# Mutational analysis of a nanobody against a recombinase catalytic domain

A surface that mixes aliphatic, aromatic and charged side chains poses a chemical problem: a binder must fit its nonpolar parts without stripping water from polar groups that then find no partner. The site examined here was such a surface, spanning helices, strands and loops of a resolvase/invertase-type recombinase catalytic domain-containing protein from Burkholderiales. The binder was a 113-residue nanobody. All structures and effects on binding were computed, and none was tested experimentally.

Target sequence: MAVALYARVSTTKQADKDLSIPDQLRQMRDWCQRNGQPIGKEYIEAGASATDDRRPEFQQMIADATLKPSPYTAIIVH

Starting nanobody: QVQLQESGGGLVQPGGSLRLSCAASGTISEYSLMGWYRQAPGKERELVASILSSGDTYYAESVEGRFTISRDNVKNTLYLQMNSLKPEDTAMYYCRDILRDSWGQGTQVTVSS

Predicted starting complex, target first:
Amino acid sequence: MAVALYARVSTTKQADKDLSIPDQLRQMRDWCQRNGQPIGKEYIEAGASATDDRRPEFQQMIADATLKPSPYTAIIVH
Amino acid sequence: QVQLQESGGGLVQPGGSLRLSCAASGTISEYSLMGWYRQAPGKERELVASILSSGDTYYAESVEGRFTISRDNVKNTLYLQMNSLKPEDTAMYYCRDILRDSWGQGTQVTVSS
């Protein structure tokens, strides 16, 4: 049982305020380590997927999380 | 284990609206992913909508734009607002804590022509 992590590139004019993908992942991984939570899959909405309105990585994360049994005990979103 | 109890189902004409509620015993705010499923007669149970504790939502294509999932962490309640109902939406609707695999008892929604 593990934690899923979701990070995305901001496509808004607020990009200066958003952390980069490496920084987002570092913060979430640090949280998992501090809380003794095994890290599962990291879902990254970047590159071509960041411009897709349907958020294909988010959709894949939901599909994975709804498996029986679920591989995740929690989902972290930055 | 959390206990889930659905309510708000009923009979409605096509084009009508219903709001389903799912009351949780305990601490719904601590659950990362909650969802609504439905099962029509003779069909498999399918995910209709889900919501993360962050507020991010997912909808099945068949209900996108017509249904809205929300959660109220103060009342420990999950909601499904169903608008523009169609006969194809007729099903038993279940609330689920997806990651813990906990289900409610279900509430019937019937959309009759």

Residues were numbered sequentially along each chain, not by an antibody scheme. Each mutation was made on the best design so far and carried forward only where stated.

## 1. L33G

L33G removed the side chain of binder Leu33 in CDR1, which lay against target Ile62. The mutation weakened predicted affinity for the target. No reliable binding pose emerged, possibly because glycine left a nonpolar patch uncovered and loosened the backbone.

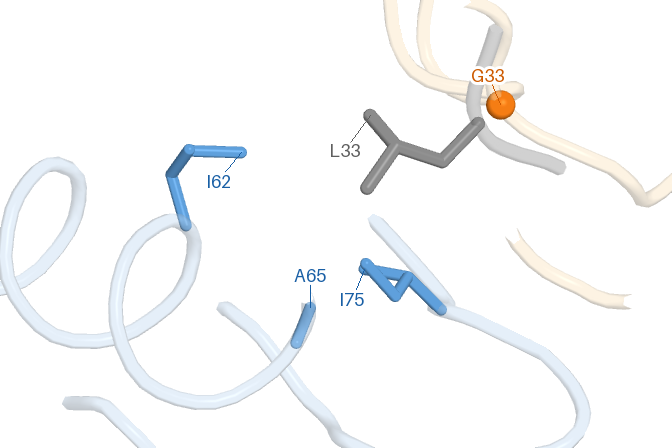
L33G is overlaid on the earlier pose, with the old side chain gray, the new residue orange, and target Ile62, Ala65 and Ile75 blue. These views use one predicted model apiece and draw its polar contacts as dashes; the description keeps to bonds found in a majority of the models.

## 2. L52N

L52N placed an amide in CDR2, where binder Leu52 touched target Phe58 and Ile75. With this mutation, the nanobody was predicted to grip the target less well. Its placement was uncertain. Asparagine is branched like leucine but polar, and probably suited these hydrophobic neighbors poorly.

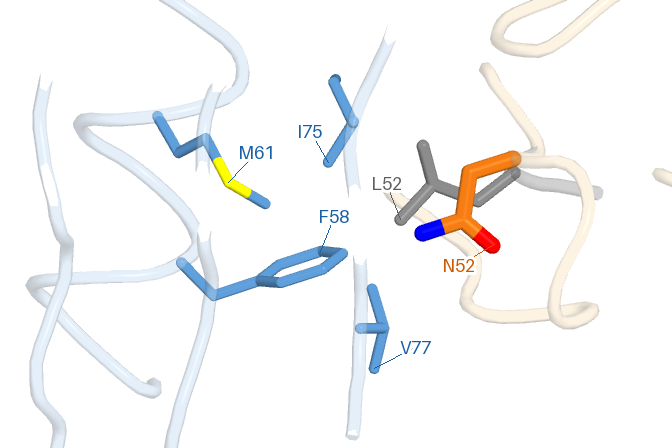
L52N is overlaid on the earlier pose beside target Phe58, Met61, Ile75 and Val77.

## 3. I98V

I98V shortened binder Ile98 in CDR3, which rested on Thr66 in a target helix. The models indicated a probable loss in affinity. They gave no dependable complex, although the missing carbon may have been needed to reach the helix.

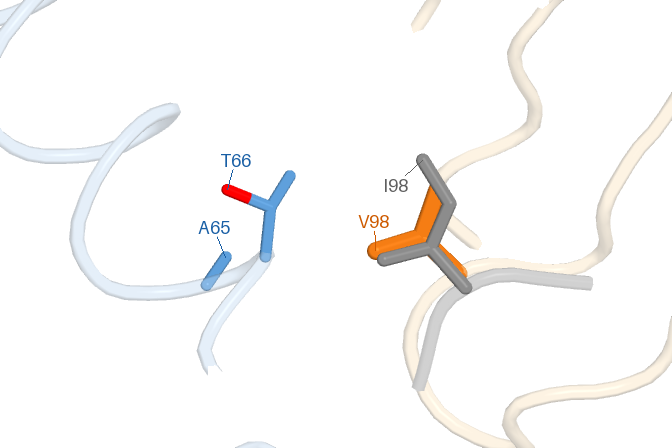
I98V is shown with target Ala65 and Thr66.

## 4. Y31F

Y31F removed the hydroxyl from binder Tyr31, a CDR1 residue without a consistent target contact. The variant outperformed the best design so far in predicted binding and was carried forward.

The new Phe31 packed against target Trp31, Ala74 and Ile76 and formed a backbone-to-backbone hydrogen bond with Ile75 in a target strand. Elsewhere, binder Asp56 gained a salt bridge to target Arg8, and binder Leu99 reached target Ile75. Burying an unpaired hydroxyl is costly, so its removal plausibly let the ring settle onto the nonpolar surface and brought the backbones together.

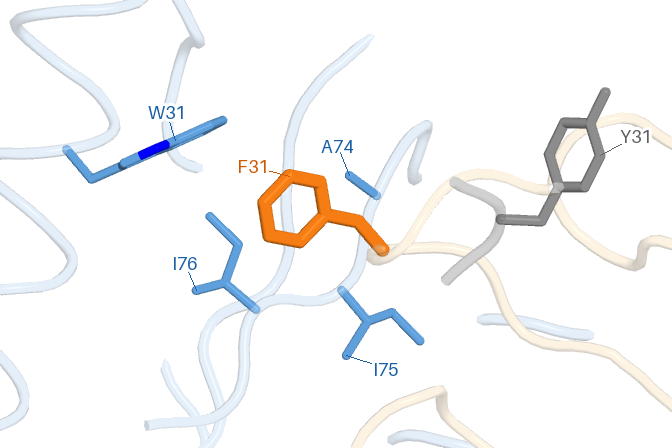
Y31F is shown with the old binder overlaid on the new pose, beside target Trp31, Ala74, Ile75 and Ile76.

## 5. L52Y

L52Y introduced an aromatic ring where binder Leu52 met target Phe58 and Ile75. It greatly weakened predicted affinity. The nanobody could not be placed reliably. Tyrosine may have been too bulky, which, together with the asparagine result, suggested a preference for a medium-sized nonpolar residue.

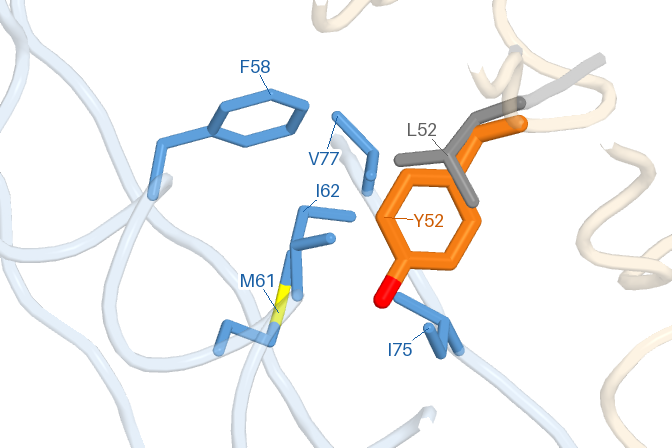
L52Y is overlaid on the earlier pose among target Phe58, Met61, Ile62, Ile75 and Val77.

## 6. F31Q

F31Q exchanged the ring of binder Phe31, which contacted target Trp31, Ala74 and Ile76, for a flexible amide. The modeled nanobody gripped the target far worse. No well-defined complex resulted, probably because glutamine could not replace the broad hydrophobic face of the ring.

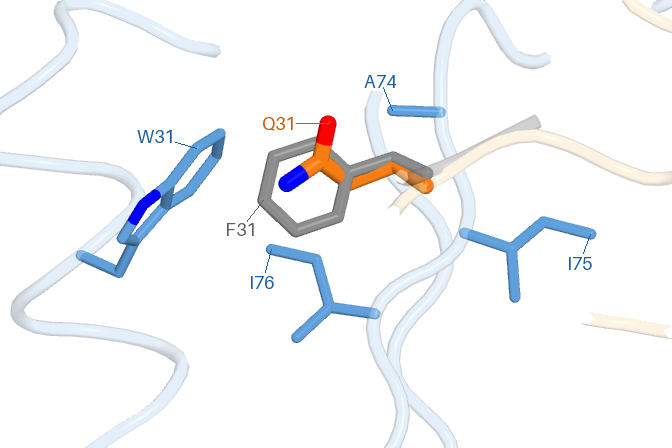
F31Q is shown with target Trp31, Ala74, Ile75 and Ile76.

## 7. D56S

D56S removed the charge of binder Asp56 in CDR2, which paired with target Arg8 and touched target Phe58. The prediction pointed to a large loss in affinity. The new contacts were unresolved, but serine cannot form a salt bridge, making the lost charge pair a likely cause.

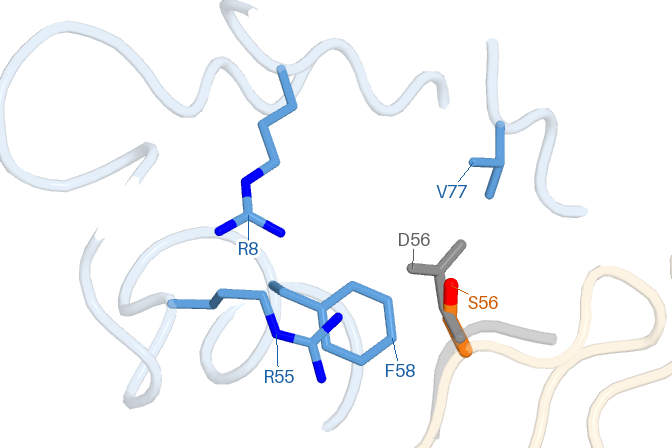
D56S is shown with target Arg8, Arg55, Phe58 and Val77.

## 8. L99F

L99F enlarged binder Leu99 in CDR3, which lay along target Tyr72, Thr73, Ala74 and Ile75. The variant roughly matched the best design so far in predicted binding, and leucine was retained. Phe99 kept those partners and added target Ala65, while binder Leu33 lost contact with target Ile75. The gain and loss may have offset each other.

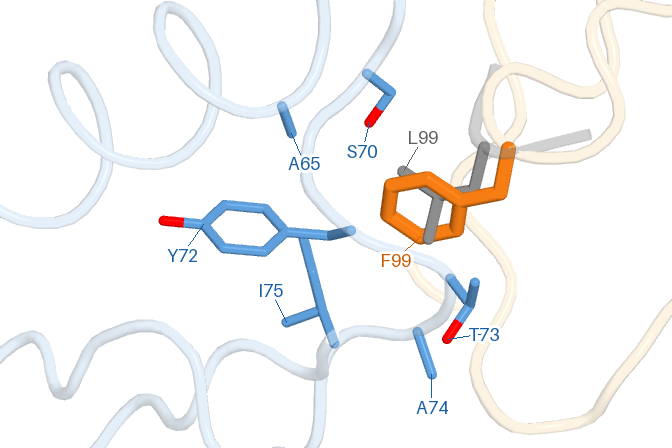
L99F is shown with target Ala65, Ser70 and Tyr72 through Ile75.

## 9. L33M

L33M substituted an unbranched side chain for binder Leu33, which contacted target Ile62 and Ile75. It sharply weakened computed affinity. The binding geometry was uncertain. Since methionine is also nonpolar, the compact, branched shape of leucine appeared to matter beyond its hydrophobicity.

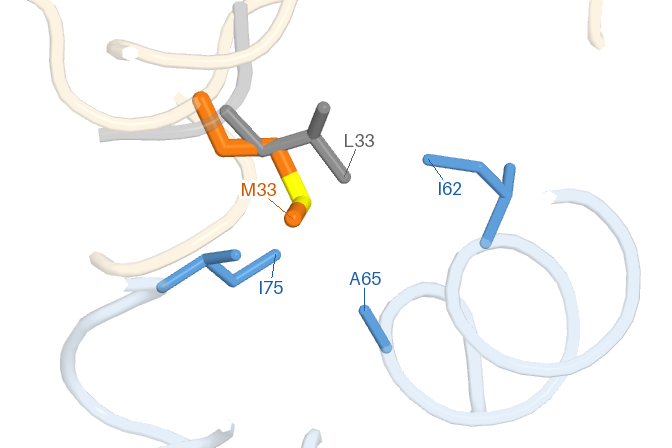
L33M is overlaid on the earlier pose near target Ile62, Ala65 and Ile75.

## 10. F31N

F31N put a short amide in place of binder Phe31, which covered target Trp31, Ala74 and Ile76. The nanobody was expected to grip far less tightly. It adopted no trustworthy pose. Asparagine, like glutamine, retained the backbone groups that had bonded to target Ile75, suggesting that these were insufficient without the ring.

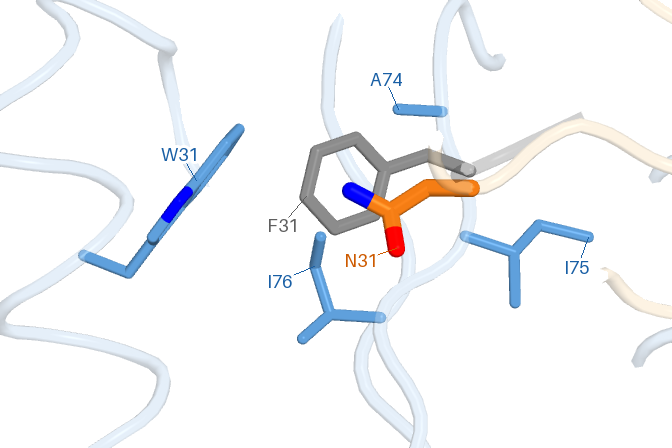
F31N is shown beside target Trp31, Ala74, Ile75 and Ile76.

## 11. I98V

I98V, now in the design carrying Phe31, again trimmed the binder residue touching target Thr66. A large loss in affinity was predicted. Once more no reliable pose emerged, and the repeated result suggested that this contact depended on the full length of isoleucine.

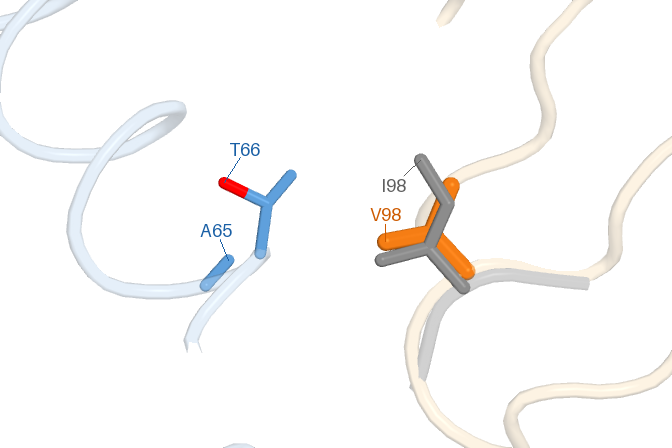
I98V is shown beside target Ala65 and Thr66.

## 12. L99V

L99V shortened binder Leu99 where it ran along target Tyr72 through Ile75. In predicted binding, the variant fell far below the best design so far. Its contacts could not be assigned. Valine branches closer to the backbone and probably lacked the reach that leucine and phenylalanine shared.

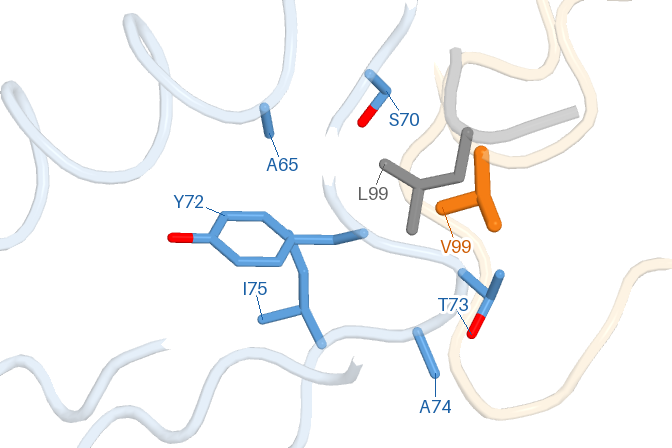
L99V is overlaid on the earlier pose with target Ala65, Ser70 and Tyr72 through Ile75.

## 13. S54L

S54L added nonpolar bulk at binder Ser54 in CDR2, which sat against target Val77. The mutation lowered modeled affinity. Despite its size, Leu54 only grazed that valine. Leucine may have fitted this part of the loop poorly, adding hydrophobic surface without burying it.

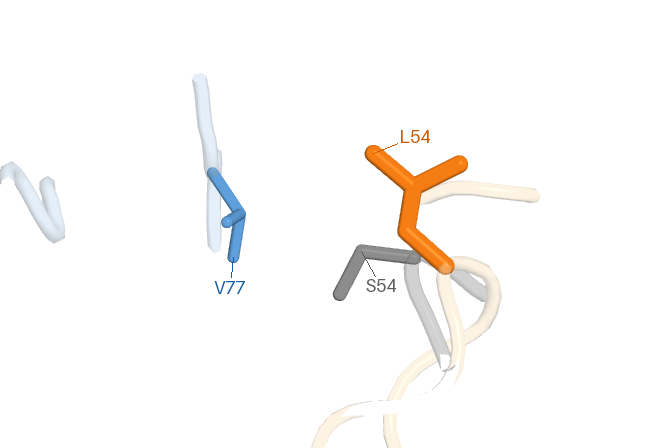
S54L is shown with target Val77.

## 14. L33Y

L33Y placed a phenol ring where binder Leu33 met target Ile62 and Ile75. The predicted grip on the target was much poorer. No convincing complex was obtained. Crowding was a plausible cause, and the glycine, methionine and tyrosine results together implied a space closely matched to leucine.

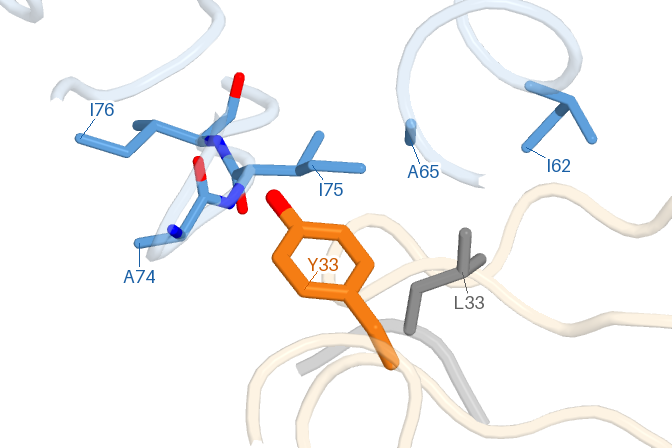
L33Y is overlaid on the earlier pose among target Ile62, Ala65, Ala74, Ile75 and Ile76.

## 15. L99G

L99G deleted the binder side chain that spanned target Tyr72 through Ile75. The calculation indicated a probable large loss in affinity. The pose was undetermined. As with valine, too little side chain presumably remained to cover this stretch, and glycine may also have made CDR3 more mobile.

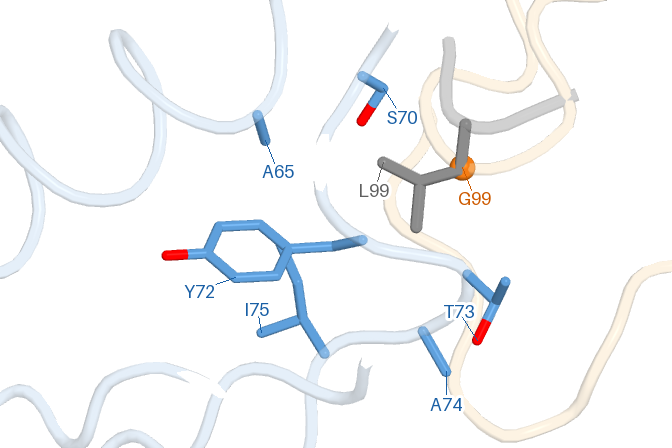
L99G is shown with target Ala65, Ser70 and Tyr72 through Ile75.

## 16. T57A

T57A reduced the side chain of binder Thr57 in CDR2, whose backbone hydrogen-bonded to target Arg55. The variant outperformed the best design so far in predicted binding and was kept. Ala57 preserved the hydrogen bond, while binder Leu52 lost contact with target Phe58. These contacts did not explain the gain.

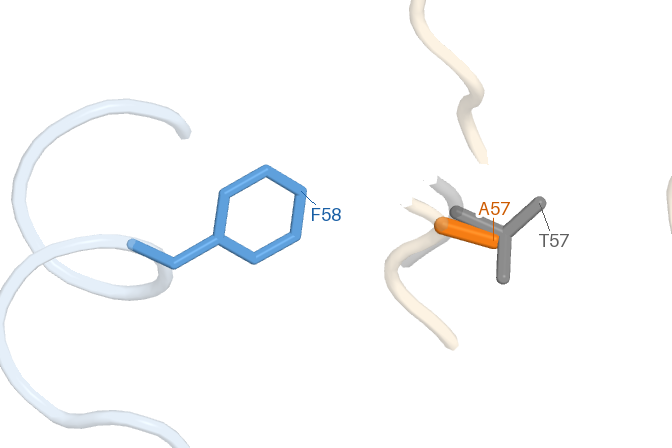
T57A is shown with target Phe58.

## The final design and the preferences of the site

The best design overall combined Y31F and T57A. Its predicted binding was far better than that of the starting nanobody, although confidence in the modeled interface was only moderate.

Final nanobody: QVQLQESGGGLVQPGGSLRLSCAASGTISEFSLMGWYRQAPGKERELVASILSSGDAYYAESVEGRFTISRDNVKNTLYLQMNSLKPEDTAMYYCRDILRDSWGQGTQVTVSS

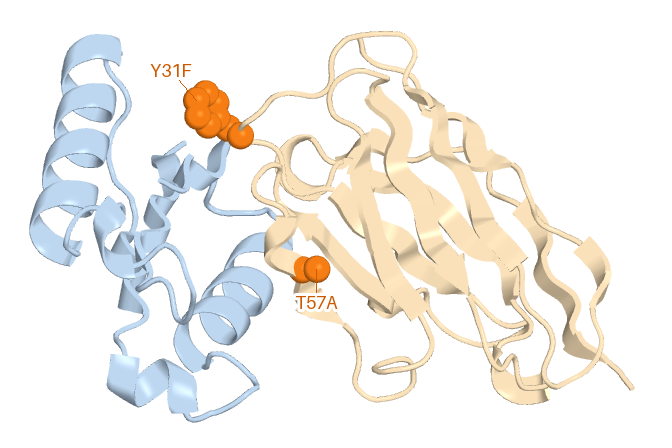
The whole final complex is shown with the target pale blue, the binder pale orange, and the side chains changed by Y31F and T57A as orange spheres.

The predictions favored closely fitted hydrophobic side chains over the target strand around Ile75 and the neighboring helix. On the binder, these were phenylalanine at 31, accompanied by its backbone hydrogen bond, leucine at 33 and 52, isoleucine at 98, and leucine or phenylalanine at 99. Binder Tyr58 also contacted target Phe58 and Ile62 but was never varied.

Around this core, the models preferred aspartate at binder position 56 to pair with target Arg8, serine over leucine at 54, and alanine over threonine at 57, where the backbone made the bond to target Arg55. They argued against polar side chains at binder positions 31 and 52, reshaping 33, shortening 98 or 99, and removing the charge at 56. Added nonpolar bulk brought no predicted benefit at 54 or 99, suggesting that this site rewarded fit more than size.